Mutations in a nanobody directed at a ferric uptake regulation protein

The target is the ferric uptake regulation protein from Rhodospirillales: MPVAKEYSMGFSPRTETLLSRASALCEGRGARLTELRRQVLGLILDREAPTGAYDLLDQLRSTRHGAAPPTVYRALEFLQEQGLVHKLERLSAFVGCLADEDHDHAAQFFICRTCGRVTELEDAELAHALEDAAKRLGFRLGKATIEAEGQCAACAGTQGGVA

The starting binder is a nanobody (VHH) of 120 residues: QVQLVESGGGMVQPGGSLRLSCAASGFTSTDSYDSWVRRAPGKGPEWVSDINYDGSSIWYADSVKGRFTISRDNAKNTLYLQMNSLKPEDTALYYCARFDFEDDDEIQHWGQGTQVTVSS

Modelled complex:
């Protein structure tokens, strides 16, 4: 079966840009963002909501017959190791991590309990505060991620504005 | 020569327990995932649980969470599925599978299956 799809999965221009950056990041570390890894990452980045492994598998099967849960789990394992995705344990789902390369920024994720929407923030002041706290403890900070849950503006505006 | 052999199936009443085993031989890779997959009568395959080589990544289907536990013993090269609080809908032929990886290359190995029947 031909061609149908050498054209990648048709991700949005924003996602294609992020995938190129991710590929360059991996290459600079001596790792490869292989076609499978790229496809899985693109599926996660092209959604503005957390994506579960089942959803990833279903979508991946449209272009890769024979894909099975371990196919997805193995790709996710690599992506987490590279810091390109983060697993939200409360949701059993994955989001892209926009942290630049190995920069000092701690990725910050705000999770709405009501609708499940996740907003990623890269606030340097929050990252510095975390670093400062770690210094006070004598803790050498490695990879850091901040998760906070609450209610997004849209859900708060519907009257239910409860924490 | 690569081989996966399941055992431990049988007949059990609802609420009972069984432990399935999958003996593996001929494997040398430590970059792998193992799975339990079941096929109920008249249905397609259903993925039950997955575990990576060192046990650091484990997944369960919602229908079995809290009742089934996957584990492996690398010294014996054996995969296990402990099944508690069994229900009639757990009746199926249970297969173990191993997924060996080499970059994007994925090699799947399957056993012949062991029958689990839950009925009163």

The site centres on a helical stretch of the target bearing Pro69, Pro70, Thr71, Tyr73 and Arg74, with Ala68 in the preceding loop. The binder covers it with aromatic residues: Tyr33 in CDR1, Trp47 in the framework, Trp59 in CDR2, and Phe99 and Phe101 in CDR3. Binder Asp31 forms a salt bridge with Arg74, while binder Asp50, Asp104 and Glu106 hydrogen-bond to target Tyr73, Thr34 and Thr71, respectively. Numbering is sequential along each chain and follows no antibody scheme. All structures and outcomes here are computed predictions, untested by experiment.

Trial 1 changes binder asparagine 52 to tyrosine and aspartate 104 to serine. The variant's predicted affinity is lower than that of the starting design, the current lead. Asn52 only grazes target Glu77, whereas Asp104 bonds to target Thr34 and rests against Leu36. A shorter, neutral serine may not sustain those contacts, but the variant cannot be placed reliably and the two effects cannot be separated.

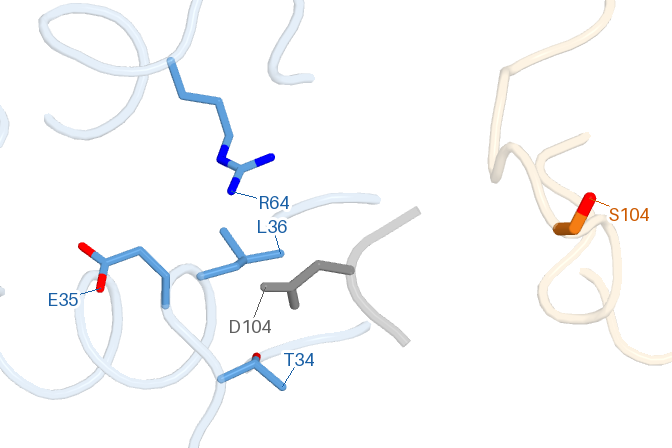
Aspartate 104 to serine, overlaid on the earlier pose, with the old side chain in gray, the new in orange, and target Thr34, Glu35, Leu36 and Arg64 in blue. Only one of the repeated predictions is pictured each time, with dashes for its possible hydrogen bonds; some don't hold up in repeat predictions, and the text doesn't count them.

Trial 2 changes phenylalanine 101 to glutamine, and the modelled interaction with the target suffers. In the current lead, the ring lies against target Pro70 and Arg74. The variant's binding position is uncertain, but a flexible, polar amide is plausibly a poor substitute for a flat surface that fits against proline and arginine.

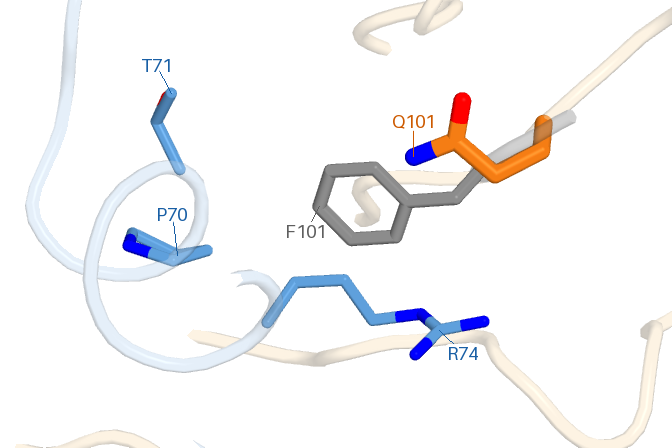
Phenylalanine 101 to glutamine, overlaid on the earlier pose beside target Pro70, Thr71 and Arg74.

Trial 3 changes tyrosine 33 to phenylalanine and phenylalanine 101 to methionine, which is expected to make the binder inferior to the current lead. Tyr33 contacts target Pro70 and Tyr73 and gives up only its hydroxyl, while position 101 stays hydrophobic but loses its ring. Hydrophobicity alone may be insufficient at 101, although the paired change yields no dependable complex to confirm this.

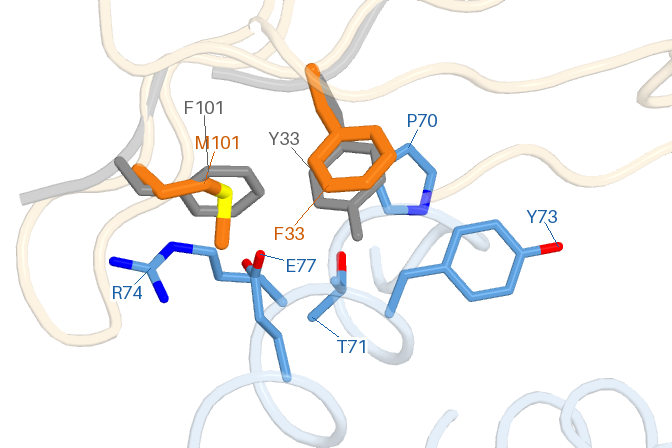
Tyrosine 33 to phenylalanine and phenylalanine 101 to methionine, superimposed near target Pro70, Tyr73 and Arg74.

Trial 4 changes phenylalanine 101 to valine and glutamate 106 to lysine, a pair predicted to harm binding. Valine is probably too short to span target Pro70 and Arg74, and lysine replaces the hydrogen-bond partner of target Thr71 with a positive charge. The new contacts are unresolved, and either mutation could be responsible.

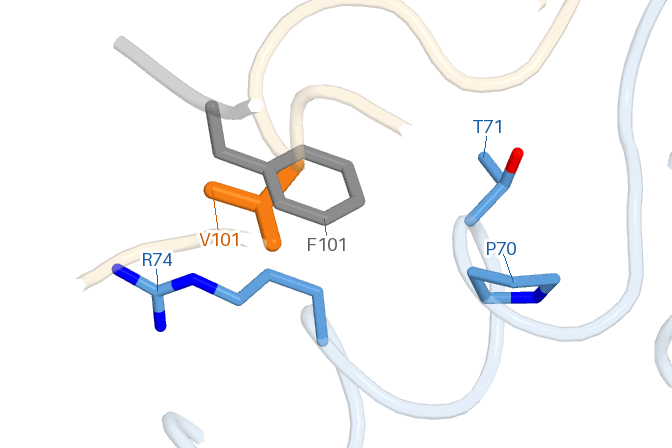
Phenylalanine 101 to valine, set on the earlier pose with target Pro70, Thr71 and Arg74.

Trial 5 changes phenylalanine 99 to lysine and aspartate 104 to serine. Relative to the current lead, the variant is predicted to bind worse. Phe99 covers target Ala68 and Pro70, a nonpolar patch offering little to a charged amine, and the carboxylate facing target Thr34 is also removed. Both are plausible costs, though no clear binding mode emerges.

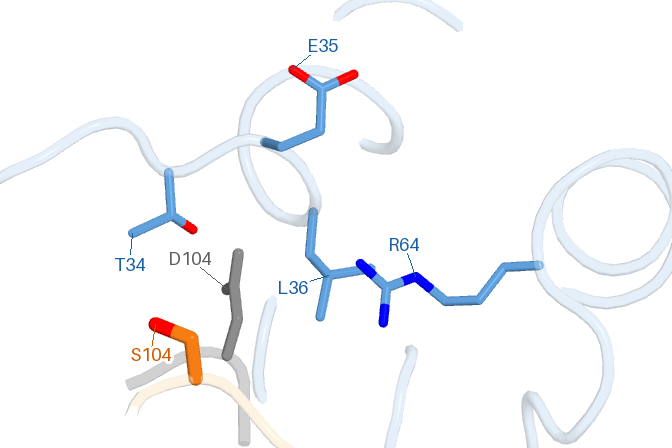
Aspartate 104 to serine, superimposed near target Thr34, Glu35, Leu36 and Arg64.

Trial 6 changes serine 35 to tryptophan and phenylalanine 101 to glutamine, and computed affinity is lower than the current lead's. Binder Ser35, in CDR1, only brushes target Pro70, and where the much larger indole would sit is unclear. Glutamine 101 is already unfavorable alone, and the tryptophan does not rescue it.

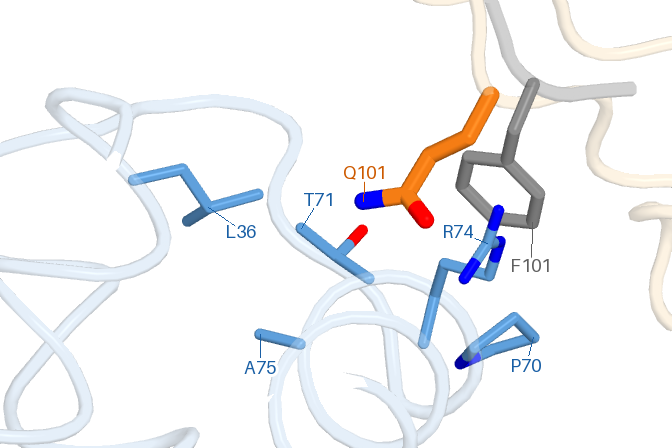
Phenylalanine 101 to glutamine, overlaid among target Leu36, Pro70, Thr71, Arg74 and Ala75.

Trial 7 changes aspartate 104 to arginine, and the predicted interaction suffers. A short, acidic side chain fitted against target Thr34 and Leu36 becomes long and basic, and the variant finds no convincing position. Size, charge or loss of the hydrogen bond could each explain the preference for aspartate.

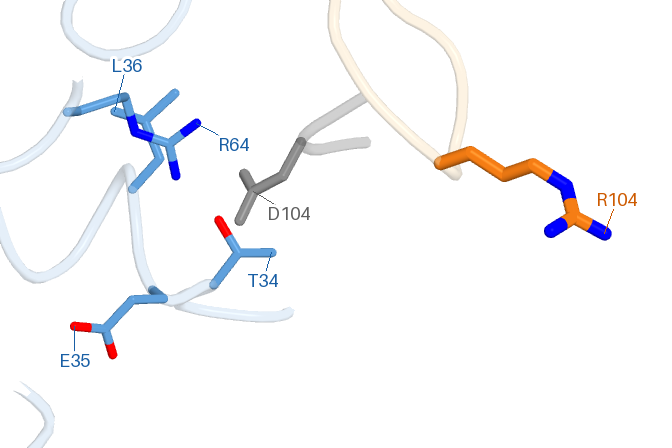
Aspartate 104 to arginine, set on the earlier pose with target Thr34, Glu35, Leu36 and Arg64.

Trial 8 changes phenylalanine 99 to threonine, leaving the binder inferior to the current lead in predicted binding. The resulting geometry is uncertain, but small, polar threonine presumably cannot cover target Ala68 and Pro70 as the phenyl ring does. Lysine, tried here earlier, also lacks that broad nonpolar face.

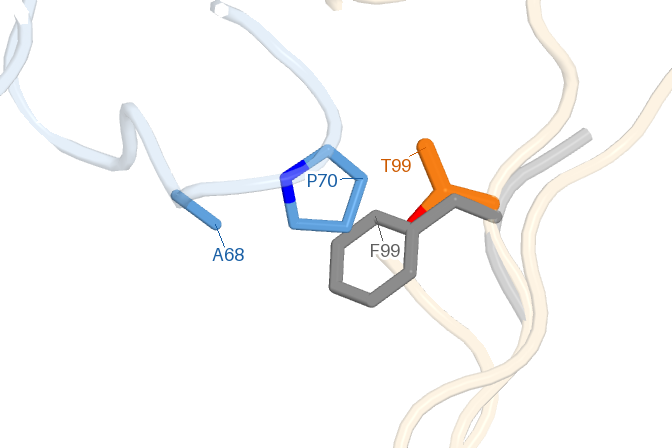
Phenylalanine 99 to threonine, superimposed beside target Ala68 and Pro70.

Trial 9 changes threonine 30 to serine and glutamate 106 to tryptophan, with a harmful effect on modelled binding. Thr30, in CDR1, has no persistent target contact, so suspicion falls on replacing the partner of target Thr71 with a bulky ring. Without a trustworthy complex or separate mutations, this remains an inference. The starting design is still the current lead.

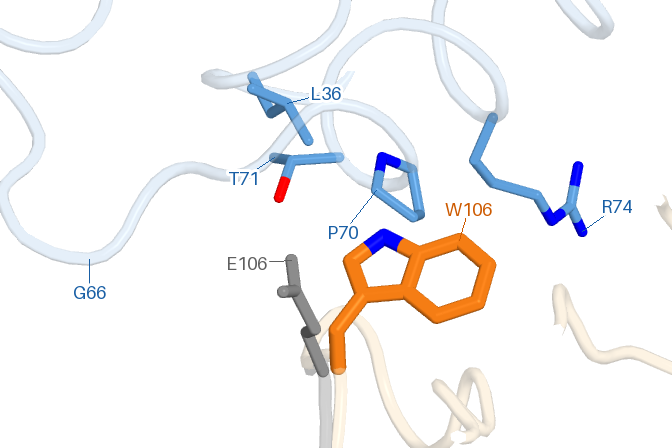
Glutamate 106 to tryptophan, overlaid among target Leu36, Gly66, Pro70, Thr71 and Arg74.

Trial 10 changes tyrosine 33 to phenylalanine and aspartate 50 to phenylalanine, and the variant is predicted to bind better than the current lead. Phe33 retains contact with target Pro70 and Tyr73 and extends to Arg74 and Glu77. In CDR2, Phe50 gives up the hydrogen bond to Tyr73 but still lies against it and now also meets Pro69 and Pro70. A ring probably suits this nonpolar surface better than a carboxylate, which is costly to remove from water. Although binder Phe101 loses touch with Pro70, both mutations are carried forward.

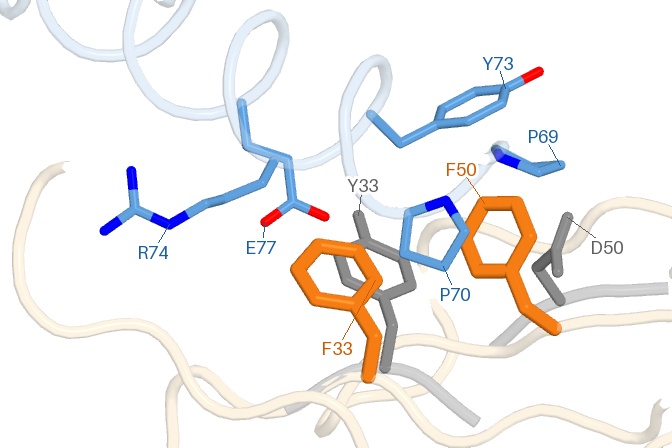
Tyrosine 33 and aspartate 50, each changed to phenylalanine, with target Pro69, Pro70, Tyr73, Arg74 and Glu77.

Trial 11 changes phenylalanine 33 to tryptophan and asparagine 52 to tyrosine, and predicted affinity is higher than the current lead's. Trp33 contacts target Pro70, Arg74 and Glu77 but, unlike Phe33, misses Tyr73. Asn52 by now hydrogen-bonds to Glu77, whereas Tyr52 makes no lasting contact. Elsewhere, binder Trp59 gains a hydrogen bond to Tyr73, and binder Gln108 gains one to the backbone of target Gly66. The local contacts do not explain the improvement, which may reflect a resettling of the wider interface. This variant becomes the current lead.

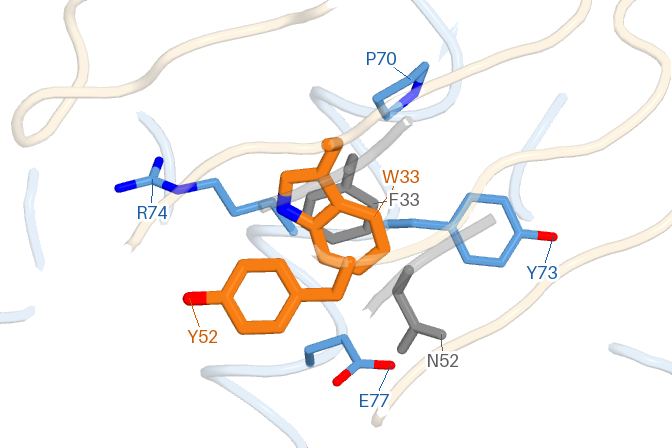
Phenylalanine 33 to tryptophan and asparagine 52 to tyrosine, with target Pro70, Tyr73, Arg74 and Glu77.

Trial 12 returns phenylalanine 50 to aspartate, and the modelled interaction suffers greatly. Without the ring against target Pro69, Pro70 and Tyr73, the binder no longer has a well-defined position. The reversal isolates position 50 and suggests that, in this background, nonpolar packing is worth much more than aspartate's original hydrogen bond. Phe50 stays.

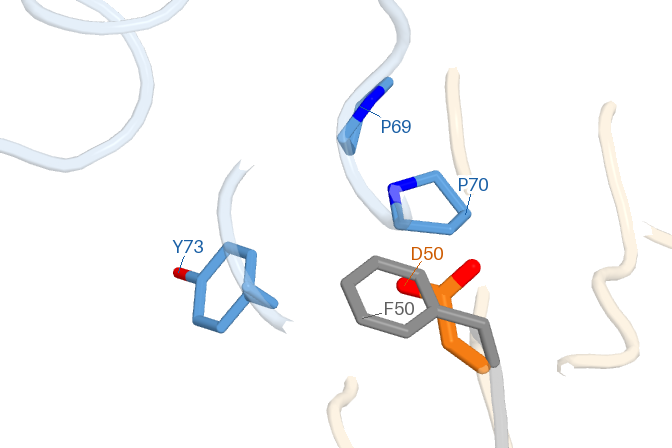
Phenylalanine 50 to aspartate, set on the earlier pose with target Pro69, Pro70 and Tyr73.

Trial 13 returns tyrosine 52 to asparagine, which is expected to make the binder superior to the current lead. Where tyrosine has no stable partner, the compact amide restores the hydrogen bond to target Glu77, and binder Trp33 gains contact with Tyr73. The variant becomes the current lead. It differs from the trial 10 design only at position 33, so the gain over that design can be assigned to tryptophan.

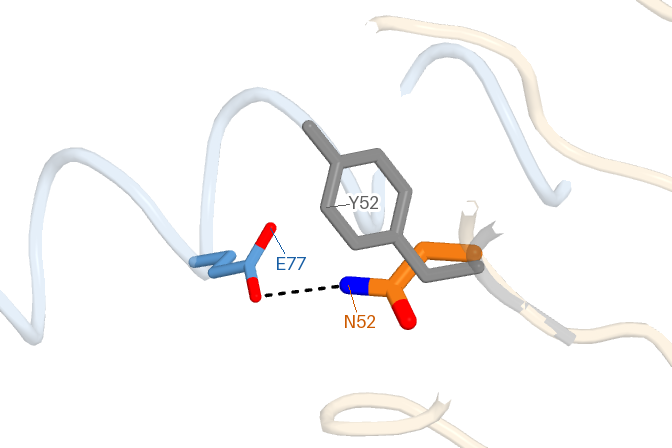
Tyrosine 52 to asparagine, with target Glu77.

Trial 14 changes serine 35 to arginine and serine 57 to arginine, a pair predicted to be very harmful to binding. Binder Ser35 lies at the edge of contact with target Pro70, and Ser57, in CDR2, hydrogen-bonds to target Glu77. Arginine could in principle pair with that glutamate, but no reliable complex is obtained. Crowding at either position is a possible cause, and both serines are kept.

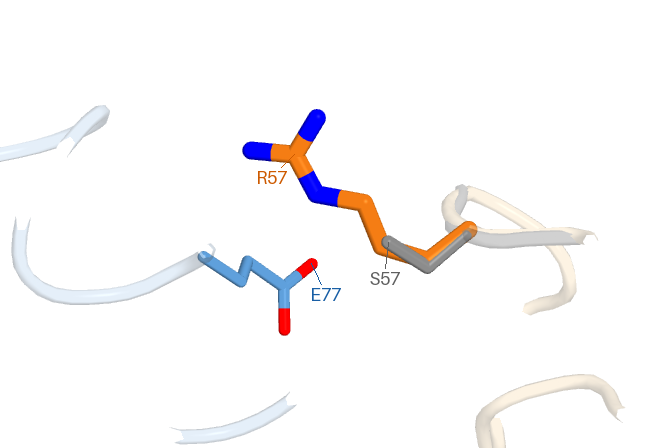
Serine 57 to arginine, superimposed beside target Glu77.

Trial 15 changes aspartate 104 to phenylalanine and glutamate 106 to alanine. Relative to the current lead, the variant is predicted to bind far worse. Asp104 at this stage hydrogen-bonds to target Thr34 and the backbone of Glu35 and Leu36, while its own backbone bonds to Arg64. Phenylalanine cannot make those side-chain bonds, nor can alanine bond to target Thr71, which may be why the variant has no settled placement.

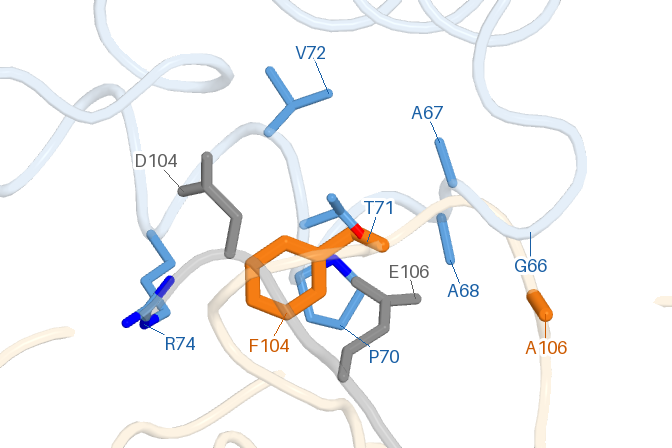
Aspartate 104 to phenylalanine and glutamate 106 to alanine, overlaid near target Gly66, Ala68, Pro70, Thr71 and Arg74.

Trial 16 changes aspartate 104 to methionine and glutamine 108 to leucine, and computed affinity is far lower than the current lead's. Both mutations remove polar groups from CDR3, one facing target Thr34 and the adjoining backbone, the other the backbone of target Gly66. The new arrangement is uncertain, and the likely cost in hydrogen bonding cannot be divided between them.

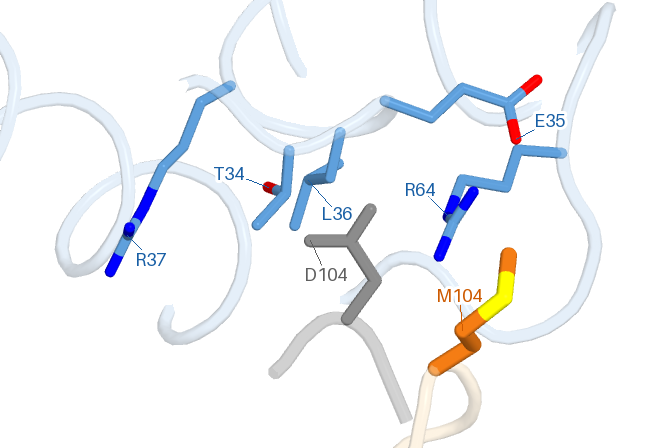
Aspartate 104 to methionine, with target Thr34, Glu35, Leu36, Arg37 and Arg64.

The best design overall comes from trial 13 and carries tyrosine 33 to tryptophan and aspartate 50 to phenylalanine. It is predicted to bind far better than the start, with moderate confidence in the modelled interface.

Its sequence is: QVQLVESGGGMVQPGGSLRLSCAASGFTSTDSWDSWVRRAPGKGPEWVSFINYDGSSIWYADSVKGRFTISRDNAKNTLYLQMNSLKPEDTALYYCARFDFEDDDEIQHWGQGTQVTVSS

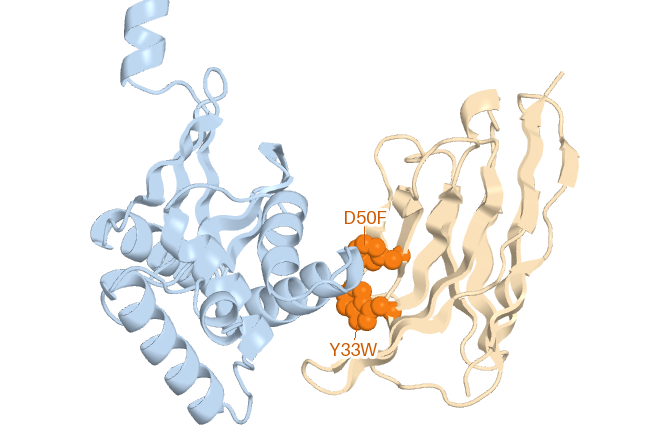
The final complex, with the target in pale blue, the binder in pale orange and the changed side chains, Trp33 and Phe50, as orange spheres.

The predictions favor a binder that covers target Ala68 through Arg74 with aromatic side chains: tryptophan at 33 and phenylalanine at 50, 99 and 101. Binder Trp47 and Trp59 complete this face and Asp31 and Asp103 pair with target Arg74 and Arg32, although none of these is varied. Around the rings, the favored residues are polar: asparagine at 52 toward target Glu77 and aspartate at 104 toward Thr34 and the neighbouring backbone. Paired mutations give less direct support for keeping binder Ser35, Ser57, Glu106 and Gln108. The predictions argue against replacing the central rings with small, polar or charged side chains, and against exchanging the surrounding hydrogen-bonding residues for hydrophobic or positively charged ones.